Side-chain replacements in a minibinder against IF-1

A tyrosine on a β-strand, surrounded by arginines and small residues, marks the binding site examined here on translation initiation factor IF-1 from the Parcubacteria group. All structures and binding outcomes are computed predictions, not measurements.

Target sequence: MKLDQKKTGTGVVLEALPGATFRVKLQDDAEILGYLAGKMRLHHIRVLPGDRVTVELSPDGRRGRITRRL

Starting 93-residue binder: QYYDFYFYDPLIWDMFARLNFAIGEGSVSNEDIYRLARYYYDRLRRRYERRGDRRAREFLDKLRRVIDLARRGLRRELVRAYLLFEEEYFEYQ

The predicted pose of the binder on its target:
Amino acid sequence: MKLDQKKTGTGVVLEALPGATFRVKLQDDAEILGYLAGKMRLHHIRVLPGDRVTVELSPDGRRGRITRRL
Amino acid sequence: QYYDFYFYDPLIWDMFARLNFAIGEGSVSNEDIYRLARYYYDRLRRRYERRGDRRAREFLDKLRRVIDLARRGLRRELVRAYLLFEEEYFEYQ
């Protein structure tokens, strides 16, 4: 039996929302809400609609951490 | 329901989403951040403090430091401590 693994994906930012939250469309067309991971905020990295991003997904698929701007 | 510190605890994910919002909003006071972090600390402590798990104990200690910085009104130190705390948890995952 495989252990569950950390899920990551690539997506495109669709919309910036209040509180540094973003709507992101993943490659499988799923739309999720993500927030900027601590390392991005520590380095003052910003994302805009249209940017491609890497997202770490919660196992239930409801939330995401944006970890890199591509 | 069983919760796994290392795999998935929805309470931990909820805490980080809400604290990330609060830290990023200039209108959210240090007192509001304190109360929010304390809410999660009290609940996460109940889940994990008696398990003898060093990682969970260190996690709770770092959350307590965030709470202390918020209570003391030290906003710059609070923000930096929080962001490093969030990153360290997910780096281990």
């Amino acid at each position: 039996m495989k252990l569950d693994q950390k899920k990551t994906g690539t997506g495109v930012v669709l919309e910036a929302l209040p509180g540094a939250t973003f709507r992101v469309k993943l490659q499988d067309d799923a739309e999720i809400l993500g927030y900027l991971a601590g390392k991005m905020r520590l380095h003052h990295i910003r994302v805009l609609p249209g940017d491609r991003v890497t997202v770490e997904l919660s196992p239930d698929g409801r939330r995401g951490r944006i970890t890199r701007r591509l | 329901q069983y919760y796994d510190f290392y795999f998935y605890d929805p309470l931990i994910w909820d805490m980080f989403a809400r604290l990330n919002f609060a830290i990023g909003e200039g209108s959210v006071s240090n007192e509001d951040i304190y109360r929010l972090a304390r809410y999660y600390y009290d609940r996460l402590r109940r889940r994990y403090e008696r398990r003898g798990d060093r990682r969970a104990r260190e996690f709770l200690d770092k959350l307590r430091r965030v709470i202390d910085l918020a209570r003391r009104g030290l906003r710059r130190e609070l923000v930096r401590a929080y962001l490093l705390f969030e990153e360290e948890y997910f780096e281990y995952q």

The binder meets the target mainly through helices 1 and 4 and an N-terminal loop. Replacements are always in the binder, and each variant is made from and compared with the working design, the best one so far.

The predicted outcome of D14N/A17V/L83I/E86R is a large loss of binding, with no reliable pose. In the working design, binder D14 and E86 form salt bridges with target R63 and R65, while L83 rests against target G38, R41 and L42. Removing both acids is a plausible cause, though no replacement is isolated.

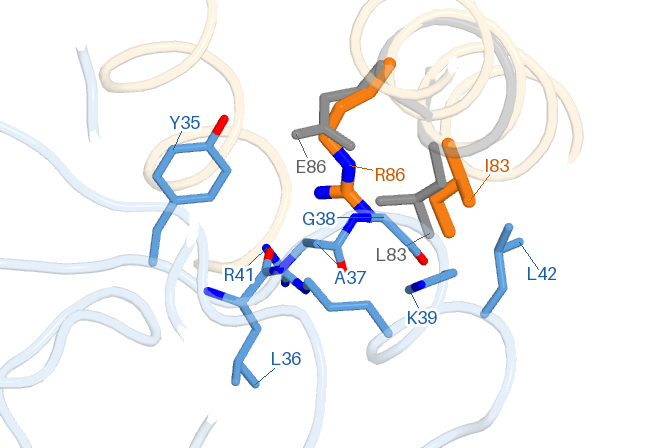
E86R and L83I overlaid on the earlier pose near target Y35, G38 and L42, with old side chains gray, new ones orange and target residues blue. Only one of the repeated predictions is pictured each time, with dashes for its possible hydrogen bonds; the text goes by what most predictions agree on, which may be fewer bonds.

As for N20F/F21W/E25Y/E87N, the binder is predicted to bind worse. F20 packs more broadly but gives up the hydrogen bonds to target R41, W21 only grazes the target, and Y25 loses a hydrogen bond to the target G19 backbone. N87 drops the salt bridge to target R65. The added aromatic bulk apparently fails to repay the lost polar contacts.

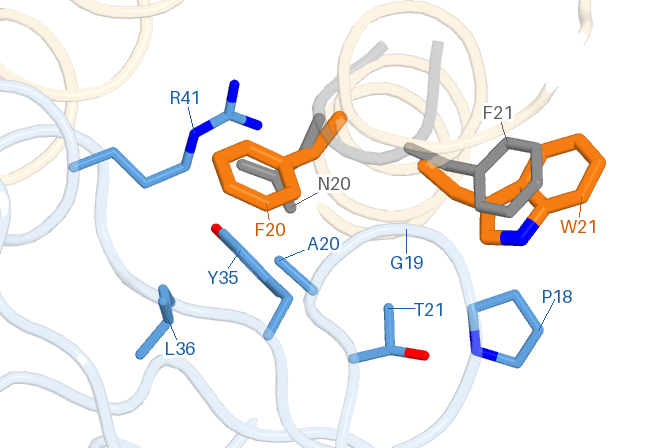
N20F and F21W beside target P18, G19, Y35 and R41.

The E86R variant is expected to bind far less strongly than the working design and yields no dependable complex. On helix 4, binder E86 hydrogen-bonds to target Y35 and the G38 backbone while pairing with R65. Arginine cannot accept those hydrogen bonds and probably repels R65.

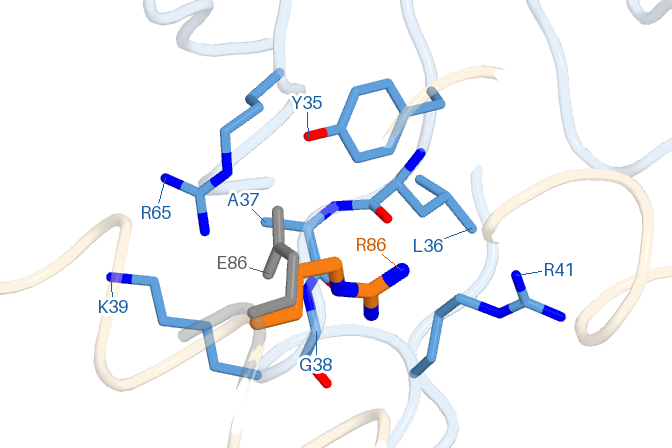
E86R overlaid on the earlier pose near target Y35, G38 and R65.

The F90L variant's computed affinity is lower. Leucine on helix 4 still touches target R65, but a backbone hydrogen bond to target K6 disappears, the pose shifts, and binder Y8 loses its hydrogen bond to target D60. A flat ring may seat this end of the helix better.

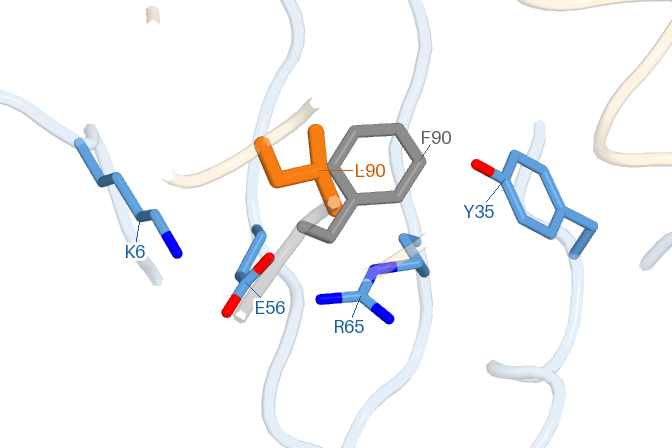
F90L among target K6, Y35, E56 and R65.

Relative to the working design, A17K/N20D/L84E/F90L strongly disfavors modelled complex formation, leaving no credible pose. Besides repeating F90L, it puts a lysine near target R63 and acids where the binder met target Y35, R41 and L42. Their separate effects are unresolved.

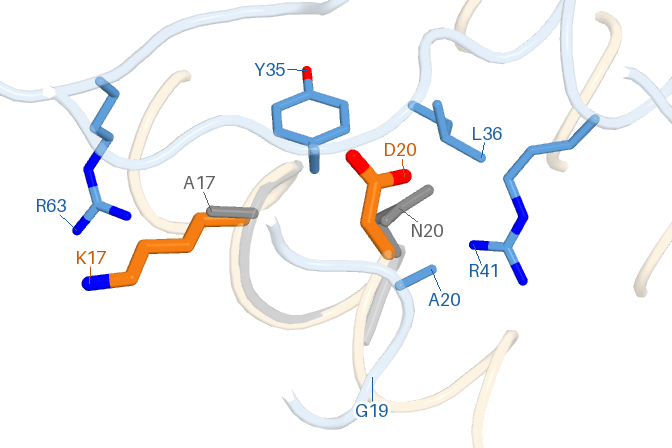
N20D and A17K overlaid on the earlier pose near target Y35, R41 and R63.

The outcome of F7L/L83I/E87G/F90Y is no real change in predicted binding, and the working design stays. L7 loosens its contact with target P59, I83 keeps target G38 and L42, and G87 forfeits the bridge to target R65. New hydrogen bonds, from Y90 to target Y35 and from binder F21 to target R41, may compensate, along with an E25 salt bridge to that arginine.

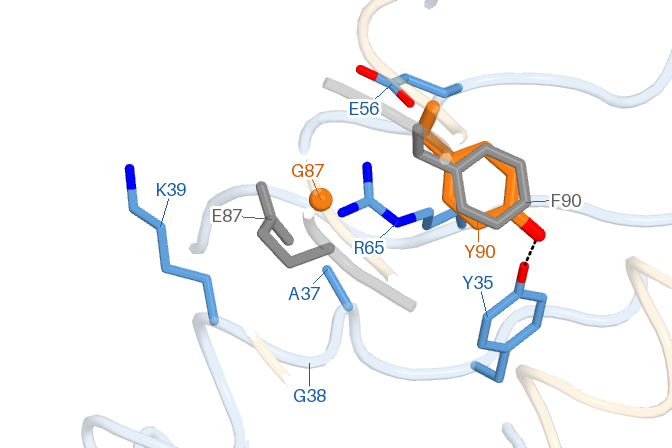
F90Y and E87G near target Y35, K39 and R65.

With E86S, the binder ends up binding far worse in the model, and no pose is trustworthy. Serine introduces no positive charge, so repulsion alone cannot explain the sensitivity of this position. It probably lacks the reach and charge to link target Y35, G38 and R65.

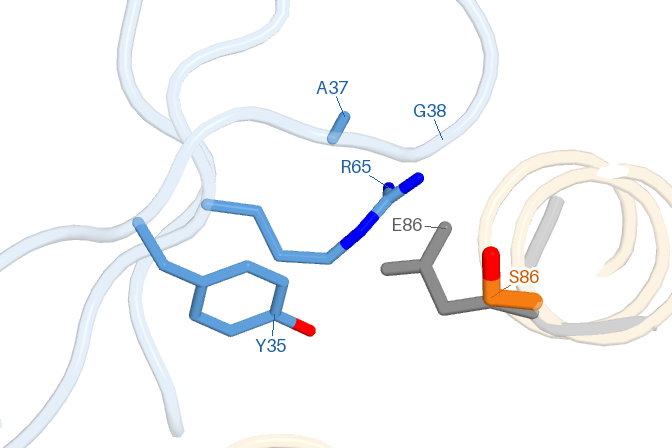
E86S overlaid on the earlier pose near target Y35, G38 and R65.

The E86A/F90V variant is predicted to bind much less strongly, again without a reliable pose. Both side chains facing target R65 shrink. The result fits a need for an acid at binder position 86, although valine may contribute.

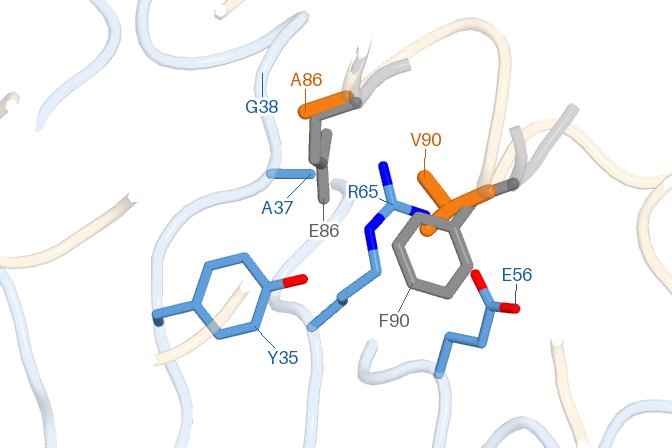
F90V and E86A overlaid on the earlier pose near target Y35, E56 and R65.

The modelled affinity of the L83Q variant is lower. Glutamine retains contact with target L42 but loses G38 and R41, and a new salt bridge from binder E25 to target R41 does not make up the difference. This patch on the target's helix seems to prefer a nonpolar partner.

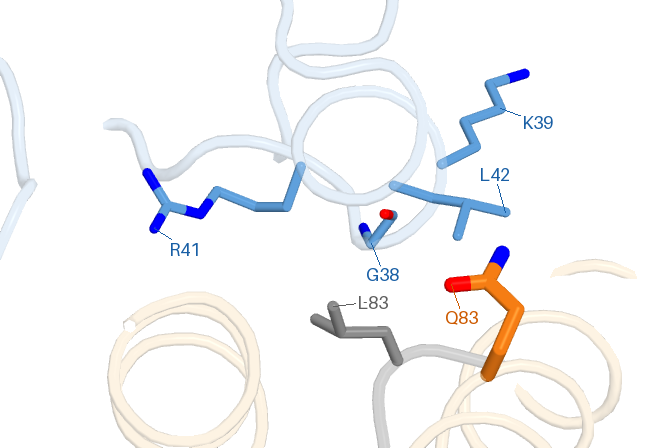
L83Q beside target G38, R41 and L42.

N20S seems to favor complex formation strongly in the prediction, and it enters the working design. On helix 1, serine keeps the contact with target Y35 and exchanges asparagine's hydrogen bonds to target R41 for one to the G38 backbone. Binder F21 now lies against target R41, and binder V79 reaches target L42. The smaller side chain probably lets the helices settle closer.

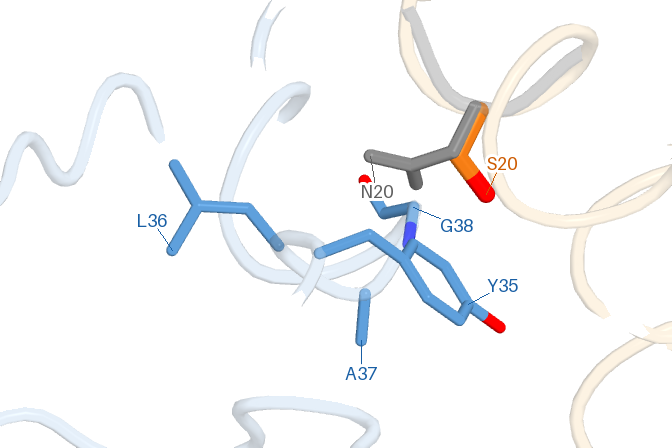
N20S beside target Y35, A37 and G38.

The predicted outcome of Y8N/W13F is a gain in binding, and both replacements are carried forward. In the loop, N8 hydrogen-bonds to the backbone of target D60. On helix 1, F13 leaves tryptophan's contacts with target L57, S58 and R65 and lies against T21, L33, G34, Y35 and R63. Binder F7 picks up target Y35, S58 and G64. This repacking may outweigh the lost salt bridges from binder D14 to target R63 and binder E87 to target K39.

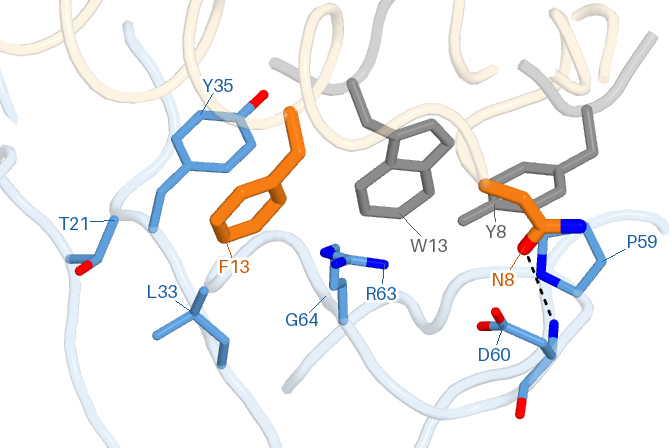
W13F and Y8N near target T21, L33, Y35, D60 and R63.

As for F13W/A17L/S20A/E86D, modelled binding is worse. The pose shifts, W13 moves toward target E56 through P59, and binder F7 loses its packing. L17 adds contact with target L33 and R63, but A20 cannot hydrogen-bond to target G38. D86 preserves the bonds to target Y35, G38 and R65, which suggests that the loss arises elsewhere, without proving it.

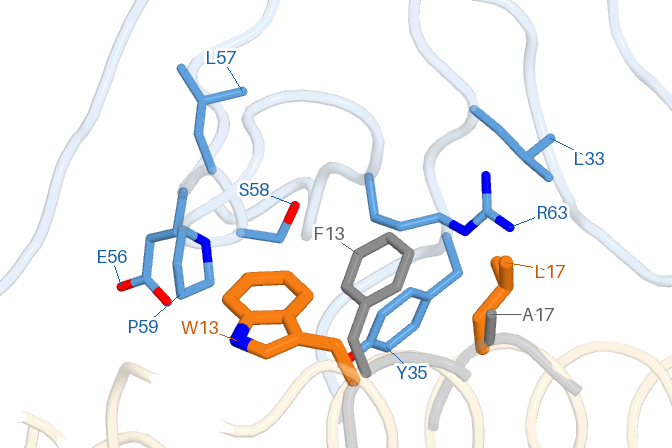
F13W and A17L near target L33, Y35, P59 and R63.

The F7Y/N30A/F90W/Y92R variant is expected to bind more strongly and becomes the working design. W90 hydrogen-bonds to target Y35 and extends its packing to target E56 and G64. Y7 moves to target P59, and binder Q93 gains a hydrogen bond to the target L57 backbone. Positions 30 and 92 make no lasting target contact. The larger ring at 90 is a plausible contributor, but it is not tested alone.

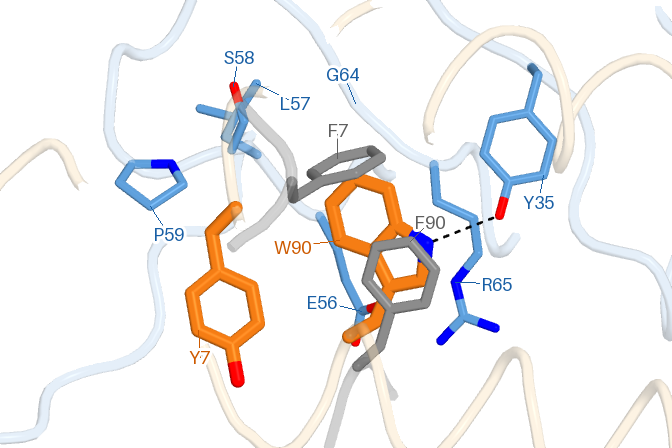
F90W and F7Y near target Y35, E56, P59 and R65.

The computed affinity of N8L/E86R/E87Q/E91H is far lower, and no convincing complex forms. Both acids paired with target R65 are removed, and binder positions 8 and 91, near target D60 and K6, also change. E86R may suffice, given its earlier effect alone.

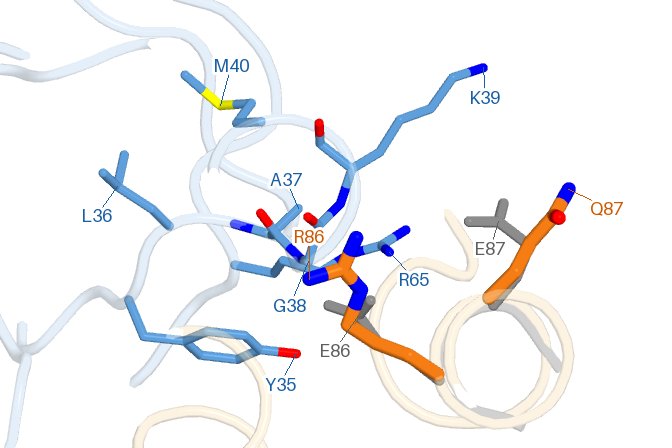
E86R and E87Q overlaid on the earlier pose near target Y35, G38 and R65.

R18K/E86K/E87I/Q93E strongly disfavors predicted complex formation, with no dependable pose. Binder R18 had only brushed target G19, and Q93 had bonded to the target L57 backbone. The likelier problem is at target R65, which loses both acidic partners and would face a lysine.

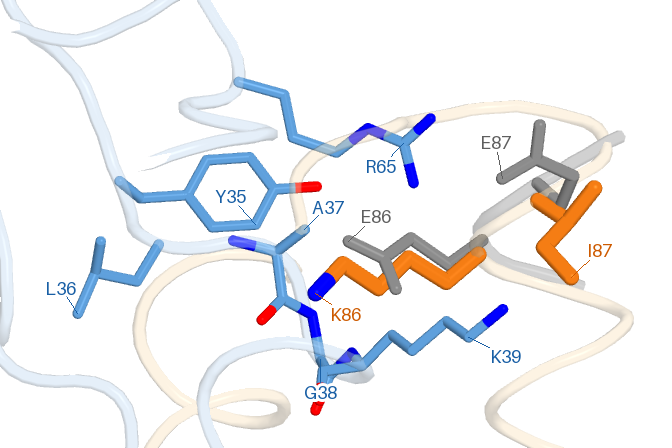
E86K and E87I overlaid on the earlier pose near target Y35, K39 and R65.

The outcome of E25D/E87Y is a large predicted loss of binding. The shorter loop residue D25 loses the salt bridge to target R46, while Y87 abandons target R65 for K39 and L42. The pose shifts, and binder Y7 and N8 lose contacts with target P59 and D60.

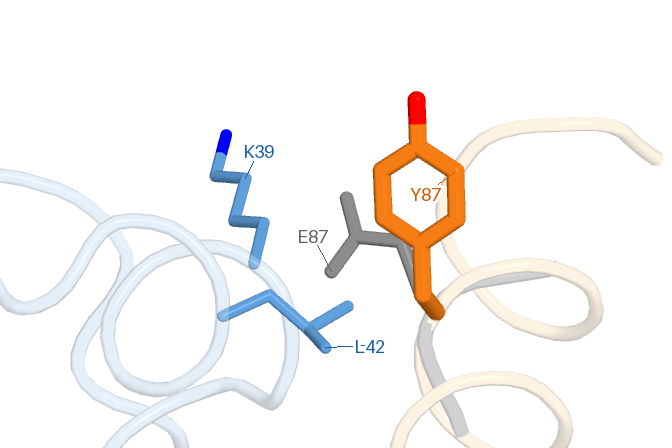
E87Y beside target K39 and L42.

With E87I, the binder is predicted to bind far worse. Isoleucine trades the bridge to target R65 for packing on G38, K39 and L42, and the shifted pose again disrupts the binder's loop contacts at target P59 and D60. Glycine was tolerated here in an earlier background with other replacements, so hydrophobic bulk drawing the binder out of position may matter alongside the lost charge.

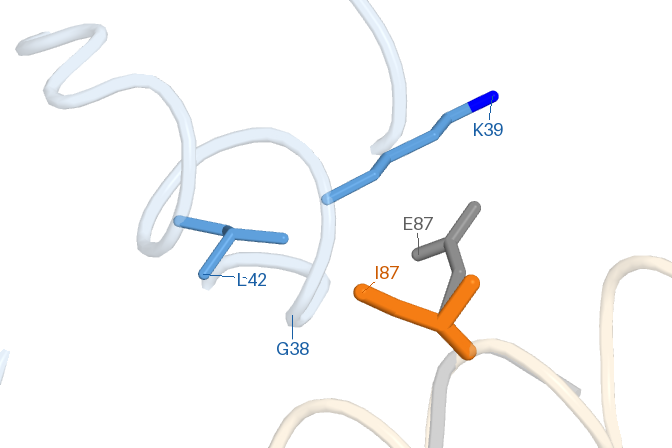
E87I beside target G38, K39 and L42.

The best design overall carries F7Y/Y8N/W13F/N20S/N30A/F90W/Y92R. It has a confidently modelled interface and is predicted to bind far better than the starting binder.

Final sequence: QYYDFYYNDPLIFDMFARLSFAIGEGSVSAEDIYRLARYYYDRLRRRYERRGDRRAREFLDKLRRVIDLARRGLRRELVRAYLLFEEEYWERQ

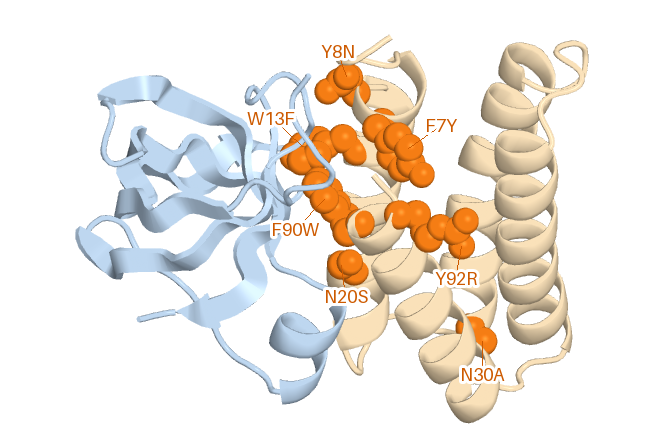
The final complex, with the target pale blue, the binder pale orange and side chains that differ from the start as orange spheres.

The predictions favor a binder organized around target Y35, G38 and R65. Binder position 86 needs an acid to link them, preferably glutamate, with a second glutamate at 87 facing R65. A small hydroxyl at 20 suits the target G38 backbone, and an aliphatic residue at 83 suits target L42. Position 90 favors an aromatic ring. Tryptophan there, phenylalanine at 13 against target L33 and Y35, and asparagine at 8 beside target D60 are supported only in combination with other replacements. The changes to avoid are basic or small neutral residues at 86, large hydrophobic residues at 87, glutamine at 83 and leucine at 90.